# Mutating a minibinder against a PqqD family protein

The target, a PqqD family protein from Lysinibacillus pakistanensis: MKYTINNSVKLTIIEGESVLLNVDDGKYYGVDEVGTEILNLLENNEHISNIVNKIARIYNVEETKVAIDVKKFITKLNQLKLVHVHE

The starting design, a 90-residue minibinder: MITLRQRFLADLKVLEESPPGELEKYGPQIGIPKYEVDENGNPVPIPGDYQPSEKLIELLIEFFRLVEESGELDDETITKKWEEFFAKFQ

The predicted pose of the binder on its target:
């Protein structure tokens, strides 16, 4: 399963953090360093399983824990209309 | 639907009026930190593991003031200014 950042969303990275501006509704969101890395991987068209694997290696965290956290994060992004799903 | 200018100027007023250290409560819709669940099992995106850095908040205020000083701009122009402004800090 693959998620893509919506065309209406402008991603800006600032010193490891990021800001997402959705120009459709004018809402913007700050994102921490881990979330920013996940967003970078989404922009590279990475599948969720590859994102989980890469994040787990970068932060030396068990993949099962990372999978839960990544899924929760992306689900939140989808609920906020910041990403959409590709099948 | 309100314009980007209207939203940003409203948020600028909130940010300028907020006491230091309370931005997570009164700032713009910042905060998709790592989330937590409440007692009912619902995700709560704020507060939590993430608070925006002071640098991020300062840059947002600076940009919003730029928008305020620029007068009436449409959303397309404001979007281009957003991209140009923040590209300097990548």
């Amino acid at each position: 399963m693959k998620y893509t950042i919506n065309n209406s969303v402008k991603l800006t990275i600032i010193e490891g953090e990021s800001v997402l501006l959705n120009v459709d509704d004018g809402k913007y969101y700050g994102v921490d360093e881990v979330g920013t890395e996940i967003l970078n991987l989404l922009e590279n068209n990475e599948h969720i399983s590859n994102i989980v694997n890469k994040i787990a290696r970068i932060y030396n965290v068990e993949e099962t824990k990372v999978a839960i956290d990544v899924k929760k994060f992306i689900t939140k992004l989808n609920q906020l209309k910041l990403v959409h799903v590709h099948e | 639907m309100i314009t980007l200018r209207q939203r940003f100027l409203a948020d600028l007023k909130v940010l300028e009026e907020s006491p230091p250290g309370e931005l997570e409560k009164y700032g713009p819709q910042i905060g998709i930190p790592k989330y937590e669940v409440d007692e009912n099992g619902n995700p709560v995106p704020i507060p939590g593991d993430y608070q925006p850095s002071e640098k991020l908040i300062e840059l947002l205020i600076e940009f919003f003031r730029l928008v305020e000083e620029s007068g009436e701009l449409d959303d397309e122009t404001i979007t281009k200014k957003w991209e140009e402004f923040f590209a300097k800090f990548q």

The binder's helices lie against the target's strands, covering hydrophobic Ile14, Val19, Leu21 and Tyr28, with charged Lys10 and Glu17 nearby. Binder loops reach the target's stretch from Tyr29 to Asp32.

Every structure here is computed, and each mutation's effect is inferred from a prediction of the interface, not measured. Each candidate is compared with the parent sequence, the best design so far.

## Arg7Gln, Gln51Tyr and Glu83Ile

The first candidate changes arginine 7 to glutamine, glutamine 51 to tyrosine and glutamate 83 to isoleucine. Arg7, in the first helix, rests on the target's Gly26, loop residue Gln51 has no stable contact, and Glu83, in the fourth helix, forms a salt bridge with the target's Lys10.

The change is predicted to be neutral for binding. Gln7 hydrogen-bonds to the Gly26 backbone, Tyr51 stays clear and Ile83 still touches Lys10, suggesting that the salt bridge is dispensable.

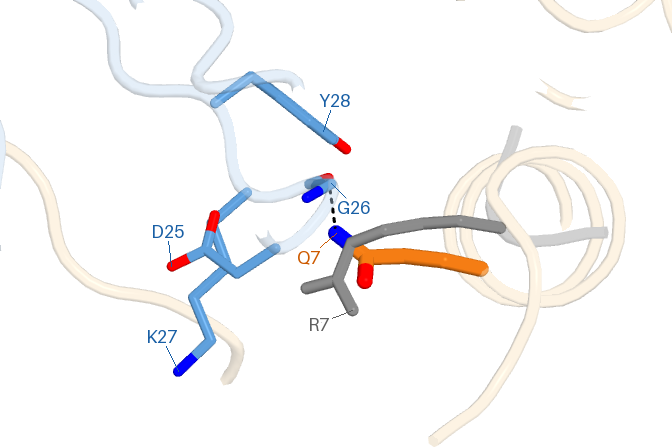
Arginine 7 to glutamine near the target's Gly26, with the old side chain gray, the new one orange and target residues blue. Throughout, dashed lines are the polar contacts of just the one model drawn; a bond that most other predictions lack is treated as absent in the text.

## Tyr50Phe and Phe64Tyr

Next come tyrosine 50 to phenylalanine and phenylalanine 64 to tyrosine. Loop residue Tyr50 lies against the target's Glu17 and Gly30 to Asp32, while Phe64, in the third helix, meets the target's Tyr28.

Introduce these and what you get is a steep decline in predicted binding. Phe50 only grazes Gly30, and Tyr64 nearly loses Tyr28, from which the binder's Phe8 and Asp11 separate. The added hydroxyl may fit poorly there, though either mutation could be responsible.

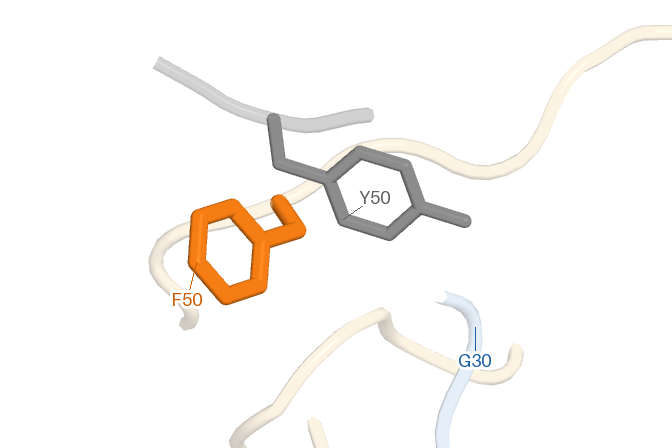
Tyrosine 50 to phenylalanine by the target's Gly30, with the old binder overlaid on the new pose.

## Phe8Gln, Lys34Arg and Leu56Gln

This candidate changes phenylalanine 8 to glutamine, lysine 34 to arginine and leucine 56 to glutamine. Helical Phe8 covers the target's Leu21 and Tyr28, helical Leu56 covers its Val19, and Lys34, on a strand, has no lasting contact.

With these mutations, the modelled association seems to deteriorate sharply. Gln8 and Arg34 find no steady partner, and Gln56 hydrogen-bonds to the target's Ser18 backbone. One polar bond probably cannot replace two hydrophobic contacts.

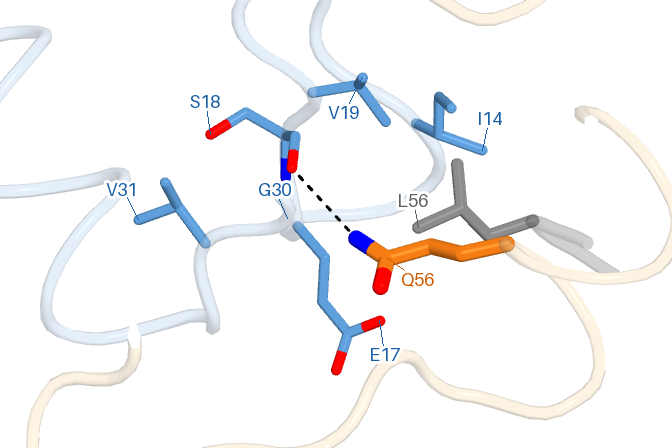
Leucine 56 to glutamine near the target's Glu17, Ser18 and Val19.

## Met1Ala, Arg7Phe and Lys34Leu

Here we have methionine 1 to alanine, arginine 7 to phenylalanine and lysine 34 to leucine. Only Arg7 has a steady target contact, with Gly26.

For predicted binding, the combination is detrimental. Phe7 touches the target's Asp25 and Gly26, and Leu34 reaches its Val34, but the binder's Phe8 leaves the target's Tyr28. That loss may outweigh the new packing.

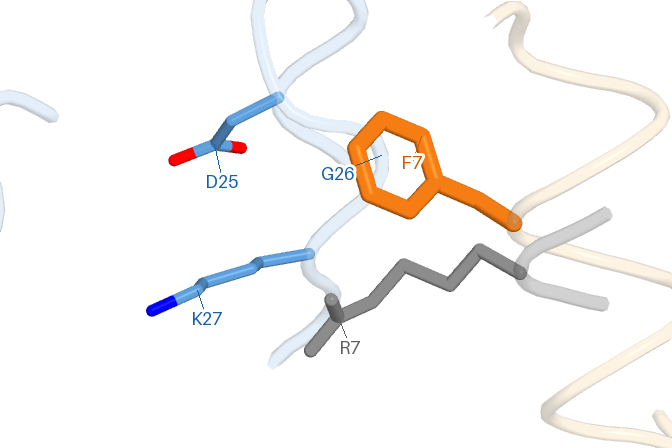
Arginine 7 to phenylalanine beside the target's Asp25, Gly26 and Lys27.

## Leu56Glu and Phe64Arg

Leucine 56 to glutamate and phenylalanine 64 to arginine replace the side chains touching the target's Val19 and Tyr28, respectively.

When you put these into the binder, predicted affinity falls steeply. The model cannot place the binder reliably, so there are no new contacts to read. Burying charges against hydrophobic surface means stripping away their water, a plausible cost here.

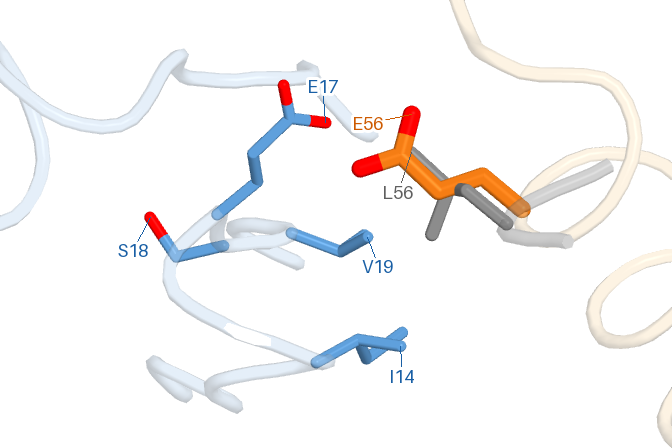
Leucine 56 to glutamate, with the target's Ile14, Glu17, Ser18 and Val19.

## Ile32Phe and Pro43Gln

Now take isoleucine 32 to phenylalanine and proline 43 to glutamine. Loop residue Ile32 touches the target's Tyr29, while Pro43, on a strand, has no stable contact.

The change is predicted to help binding, and this becomes the parent sequence. Phe32 settles among the target's Val34, Ile38, Ile55, Asp69, Val70 and Phe73, and both it and the binder's Ile30 hydrogen-bond with the target's Asp32. Gln43 brushes the target around Tyr59. The loop's new seat on this largely hydrophobic, helical surface may explain the gain, but neither mutation is tested alone.

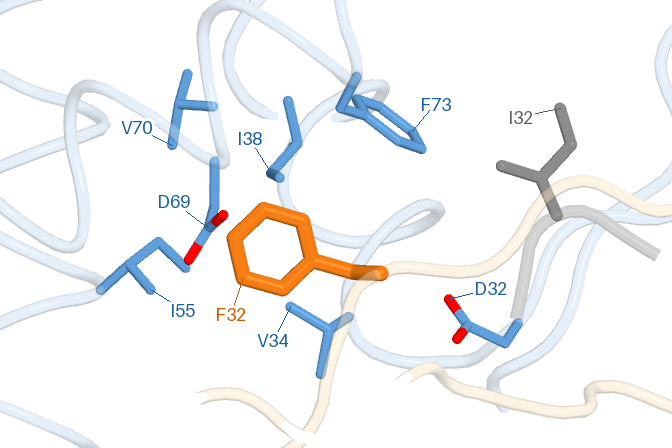
Isoleucine 32 to phenylalanine among the target's Val34, Ile38, Val70 and Phe73, with the old binder overlaid on the new pose.

## Tyr50Lys, Pro52His and Gln90Trp

This candidate carries tyrosine 50 to lysine, proline 52 to histidine and glutamine 90 to tryptophan. Tyr50 hydrogen-bonds to the target's Glu17 and Val31 backbone, Pro52 skims Glu17, and terminal Gln90 touches the target's Thr12.

Introduce them and what you get is a decline in computed binding. His52 meets the target's Gly30 and Trp90 grazes its Ile13, but Lys50 disengages and the binder's Ser53 loses its bonds to Glu17. The tyrosine probably helps organize this polar network.

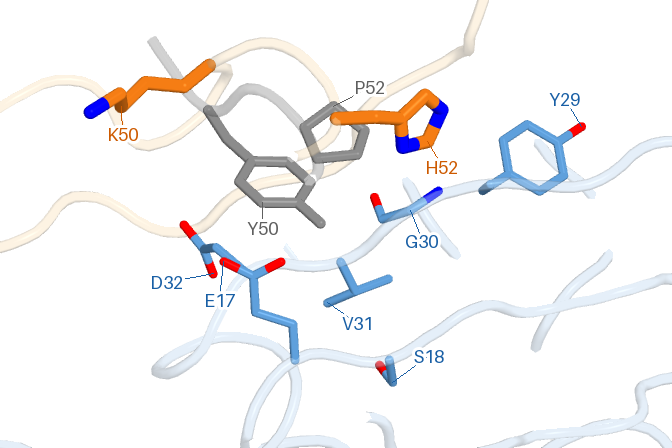
Tyrosine 50 to lysine and proline 52 to histidine near the target's Glu17 and Gly30.

## Pro28Glu and Phe89Asn

Next are proline 28 to glutamate and phenylalanine 89 to asparagine. Loop residue Pro28 rests on the target's Tyr29, and helical Phe89 lightly touches its Ile13 and Ile14.

With this pair, the predicted association seems to hold. Asn89 skims Ile14, while Glu28 keeps Tyr29, pairs backbones with the target's Gly30 and forms a salt bridge with its Lys76. The extra bonds bring no clear gain, so the parent stays.

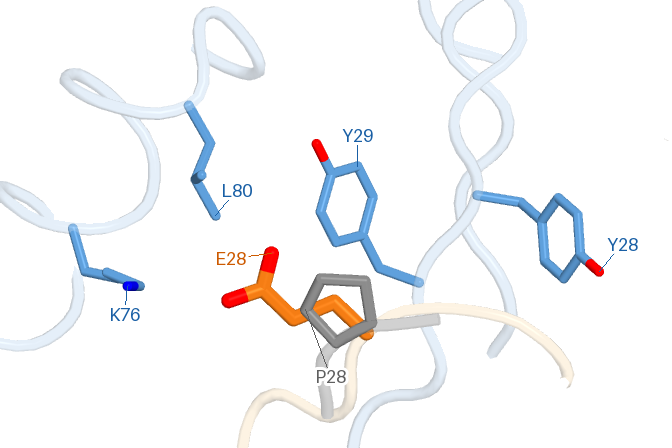
Proline 28 to glutamate near the target's Tyr29 and Lys76.

## Gly27Trp and Phe32Arg

Glycine 27 to tryptophan and phenylalanine 32 to arginine alter the same loop. Gly27 has no steady contact, whereas Phe32 nestles against the target's helices.

For binding to the target, the pair is predicted to be neutral. Arg32 keeps only the target's Phe73, but Trp27 spreads over its Tyr28, Tyr29 and Gly30, and the binder's Tyr35 reaches the target's Val34. Those gains may offset the loss.

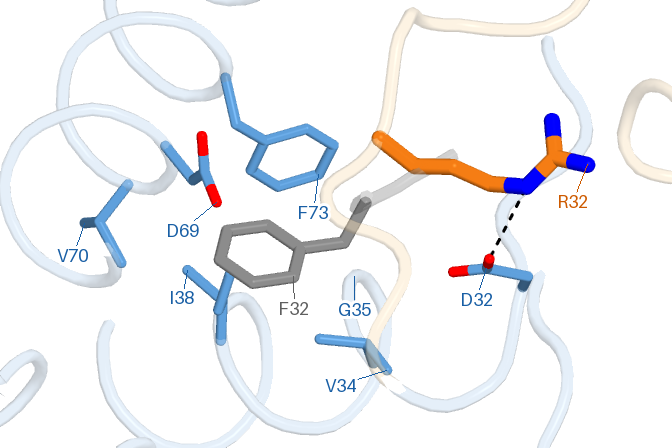
Phenylalanine 32 to arginine near the target's Val34, Ile38 and Phe73.

## Gly31His and Ser53Arg

Two loop mutations follow, glycine 31 to histidine and serine 53 to arginine. Gly31 brushes the target's Asp32 and Phe73, and Ser53 hydrogen-bonds to its Glu17.

When you put these in, predicted affinity holds. His31 keeps the same light contacts, and Arg53 finds no partner despite its charge. The serine's bonds appear expendable, perhaps because the binder's Trp82 and Phe86 gain packing elsewhere.

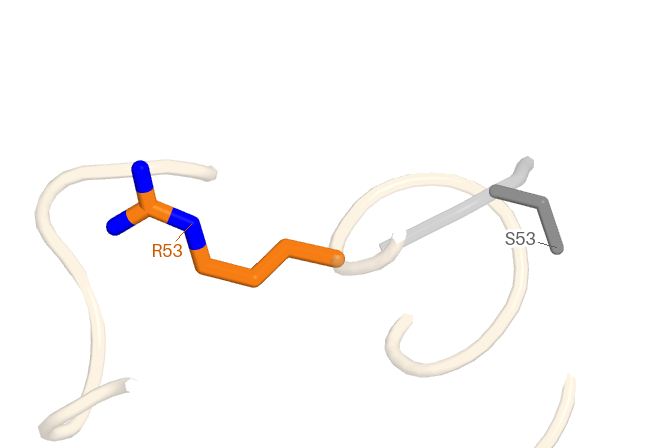
Serine 53 to arginine, with the old binder overlaid on the new pose and no target residue near enough to show.

## Asp11Gly, Phe32Ile and Val37Ile

This candidate changes aspartate 11 to glycine, phenylalanine 32 to isoleucine and valine 37 to isoleucine. Helical Asp11 hydrogen-bonds to the target's Tyr28, Phe32 lies against the target's helices, and Val37, on a strand, has no lasting contact.

The change is computed to be neutral for binding. Gly11 hardly reaches Tyr28 and Ile37 stays clear. Ile32 holds the target's Val34, Ile38 and Phe73 instead of returning to Tyr29, so the loop's placement apparently does not require phenylalanine.

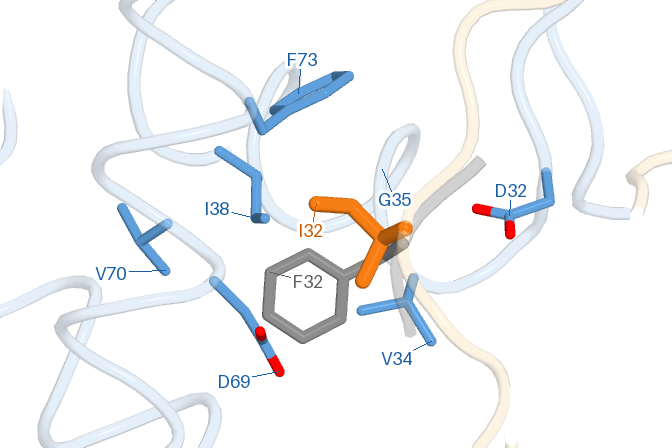
Phenylalanine 32 to isoleucine among the target's Val34, Ile38 and Phe73.

## Pro33Arg and Phe64Tyr

Here proline 33 to arginine accompanies phenylalanine 64 to tyrosine. Loop residue Pro33 touches the target's Asp69, and Phe64 its Tyr28.

Introduce both and what you get is a large decline in predicted binding. Arg33 loses contact, Tyr64 only grazes Tyr28, and the binder's Phe8 and Asp11 let go of that ring. Both Tyr64 candidates show this disruption, which points toward the hydroxyl without isolating it.

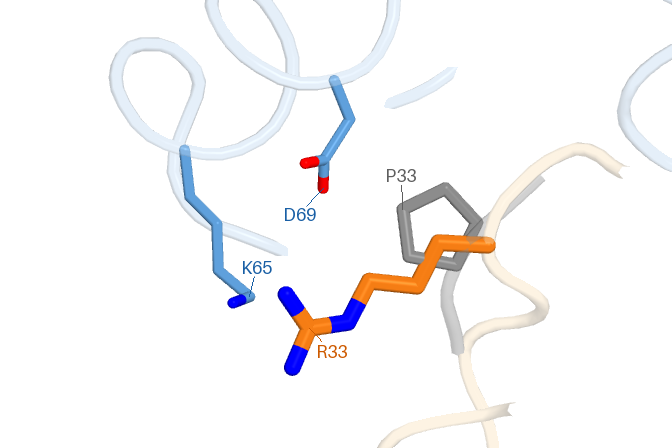
Proline 33 to arginine near the target's Lys65 and Asp69.

## Tyr26Phe and Phe64Leu

Tyrosine 26 to phenylalanine and phenylalanine 64 to leucine both border the target's Tyr28. Loop residue Tyr26 skims it, and Phe64 presses against it.

With these mutations, the modelled association seems to hold. Phe26 now packs against Tyr28 while Leu64 draws back. Position 64 may need a nonpolar side chain more than a ring, although Phe26 could be compensating.

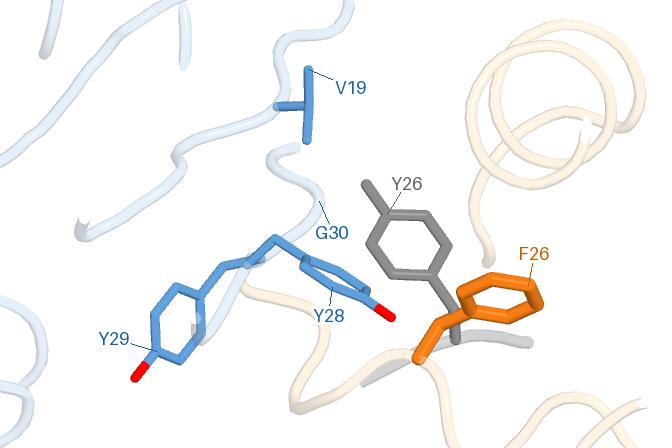
Tyrosine 26 to phenylalanine near the target's Tyr28.

## Tyr26Glu, Glu83Thr and Gln90Leu

Next come tyrosine 26 to glutamate, glutamate 83 to threonine and glutamine 90 to leucine. The old residues respectively brush the target's Tyr28, pair with its Lys10 and touch its Thr12.

For predicted binding, this set is detrimental. Glu26 disengages, Thr83 scarcely reaches Lys10 and Leu90 only grazes the target's Ile13. Several small losses probably add up, since the candidate with Ile83 tolerates losing the salt bridge.

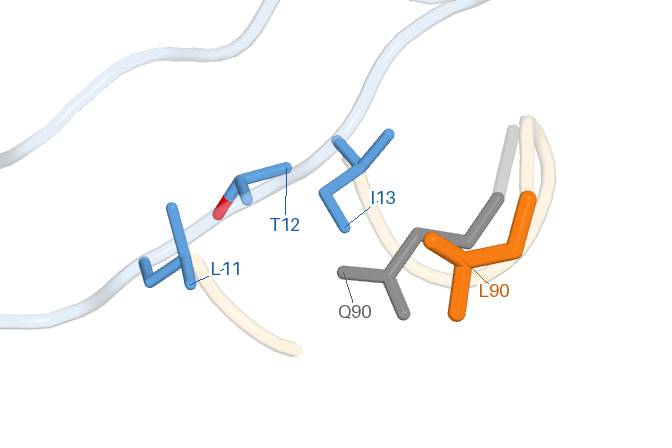
Glutamine 90 to leucine beside the target's Leu11, Thr12 and Ile13.

## Pro28Glu, Gln29Lys and Lys80Glu

This candidate combines proline 28 to glutamate, glutamine 29 to lysine and lysine 80 to glutamate. Pro28 rests on the target's Tyr29, Gln29 skims its Gly30 and Lys76, and helical Lys80 has no stable contact.

When you put these into the binder, predicted affinity rises, and all three enter the parent sequence. Glu28 pairs backbones with Gly30, Lys29 brushes it and Glu80 stays clear, while the binder's Phe86 gains the target's Val19. Unlike proline, glutamate has a backbone NH to donate, but the same pairing appears earlier without benefit, so the contacts leave this gain partly unexplained.

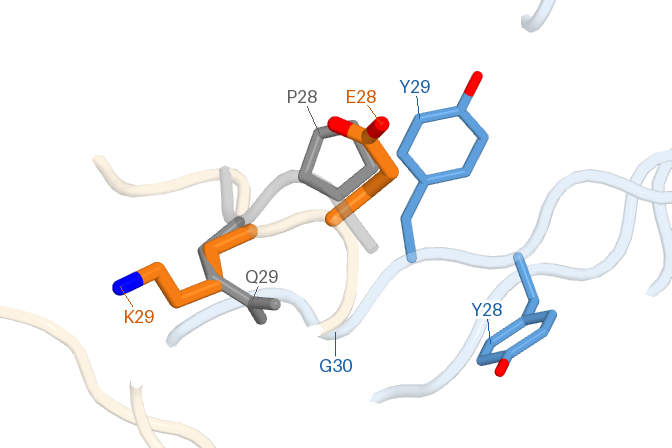
Proline 28 to glutamate and glutamine 29 to lysine along the target's Tyr28, Tyr29 and Gly30.

## Ile30Thr, Leu56Lys and Phe86Ile

Now consider isoleucine 30 to threonine, leucine 56 to lysine and phenylalanine 86 to isoleucine. Ile30 packs among the target's Tyr29, Val31, Phe73, Leu77 and Leu80, and pairs backbones with its Gly30 and Asp32. Leu56 covers the target's Glu17 and Val19, and Phe86 its Thr12, Ile14 and Val19.

The change is predicted to hurt binding badly. Thr30 retains only Tyr29 and Ile86 only Thr12. Lys56 keeps Val19 and forms a salt bridge with Glu17, apparently too little to repay the lost hydrophobic packing.

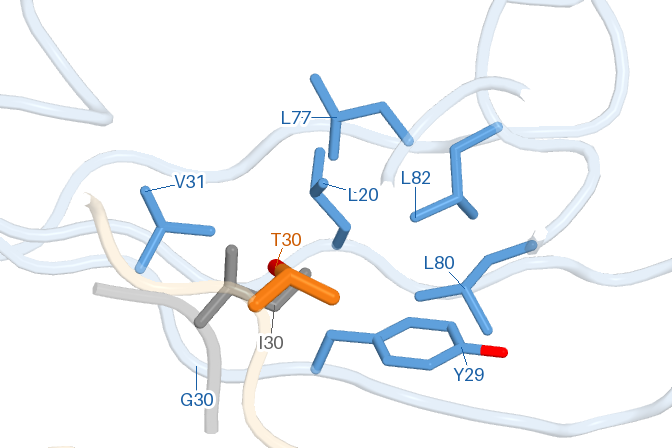
Isoleucine 30 to threonine near the target's Tyr29, Val31, Leu77 and Leu80.

## Arg7Lys, Asp11Gly and Leu59Pro

Arginine 7 to lysine, aspartate 11 to glycine and leucine 59 to proline all fall in helices. Arg7 hydrogen-bonds to the target's backbone at Asp25 and Gly26, Asp11 bonds to its Tyr28, and Leu59 touches its Ile14.

Introduce these and what you get is no clear shift in predicted binding. Lys7 still rests on Gly26, while Gly11 and Pro59 nearly lose their partners. These contacts seem secondary, though glycine and proline could destabilize real helices.

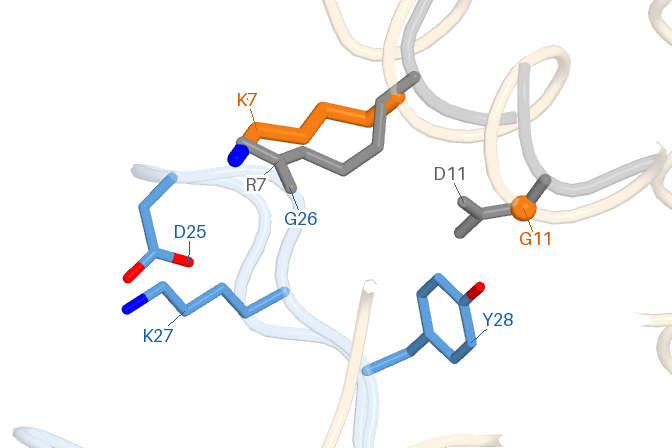
Arginine 7 to lysine and aspartate 11 to glycine near the target's Asp25, Gly26 and Tyr28.

## Pro52Phe and Phe89Asn

This candidate changes proline 52 to phenylalanine and phenylalanine 89 to asparagine. Pro52 skims the target's Glu17, and Phe89 lies against its Ile14.

With this pair, the predicted association seems to improve, and both mutations are kept. Phe52 covers the target's Gly30, Asn89 eases off Ile14, and the binder's Tyr26 and Trp82 engage the target's Tyr28. Glycine leaves room for a ring against its backbone, which may help. Yet His52 also reaches Gly30 in a weaker candidate, and neither mutation is isolated.

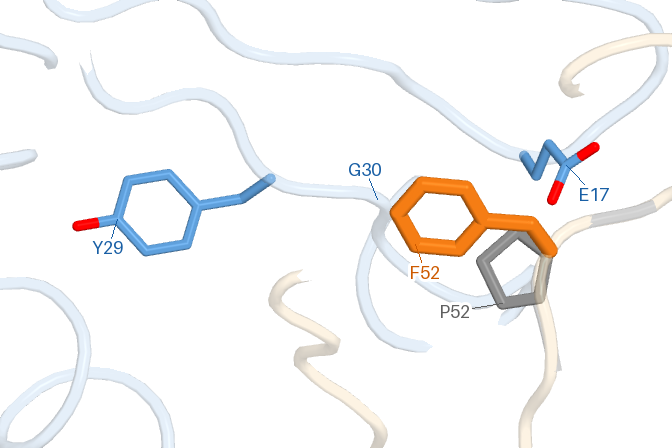
Proline 52 to phenylalanine near the target's Glu17, Tyr29 and Gly30.

## What this target wants from a binder

That candidate is the best overall, with a confidently modelled interface and far better predicted binding than the start. It carries Glu28, Lys29, Phe32, Gln43, Phe52, Glu80 and Asn89.

The final sequence: MITLRQRFLADLKVLEESPPGELEKYGEKIGFPKYEVDENGNQVPIPGDYQFSEKLIELLIEFFRLVEESGELDDETITEKWEEFFAKNQ

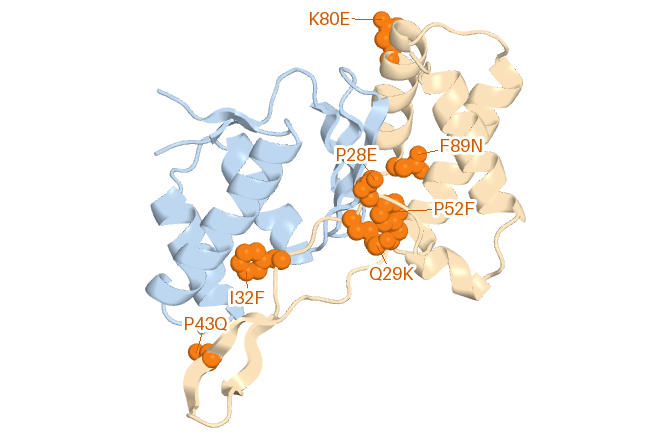
The final complex, with the target pale blue, the binder pale orange and side chains that differ from the start as orange spheres.

The predictions favor hydrophobic cover over the target's strands, with binder Phe8 and a nonpolar residue 64 at the target's Tyr28, and binder Leu56 and Phe86 over its Val19. They also favor a loop that pairs backbones with the target's Gly30 and Asp32 and sets binder Ile30 against the target's helices. Binder position 32 packs most extensively as phenylalanine but tolerates alternatives. Near the target's Glu17 and Gly30, the favored arrangement has binder Tyr50 supplying hydrogen bonds and Phe52 adding cover.

Hydrogen bonds from binder positions 7, 11 and 53, and the salt bridge from 83, look negotiable. Since mutations always come in groups, the warnings are inferences: avoid polar or charged replacements at binder positions 8, 30 and 56, tyrosine or arginine at 64, and trading hydrophobic packing for a new salt bridge.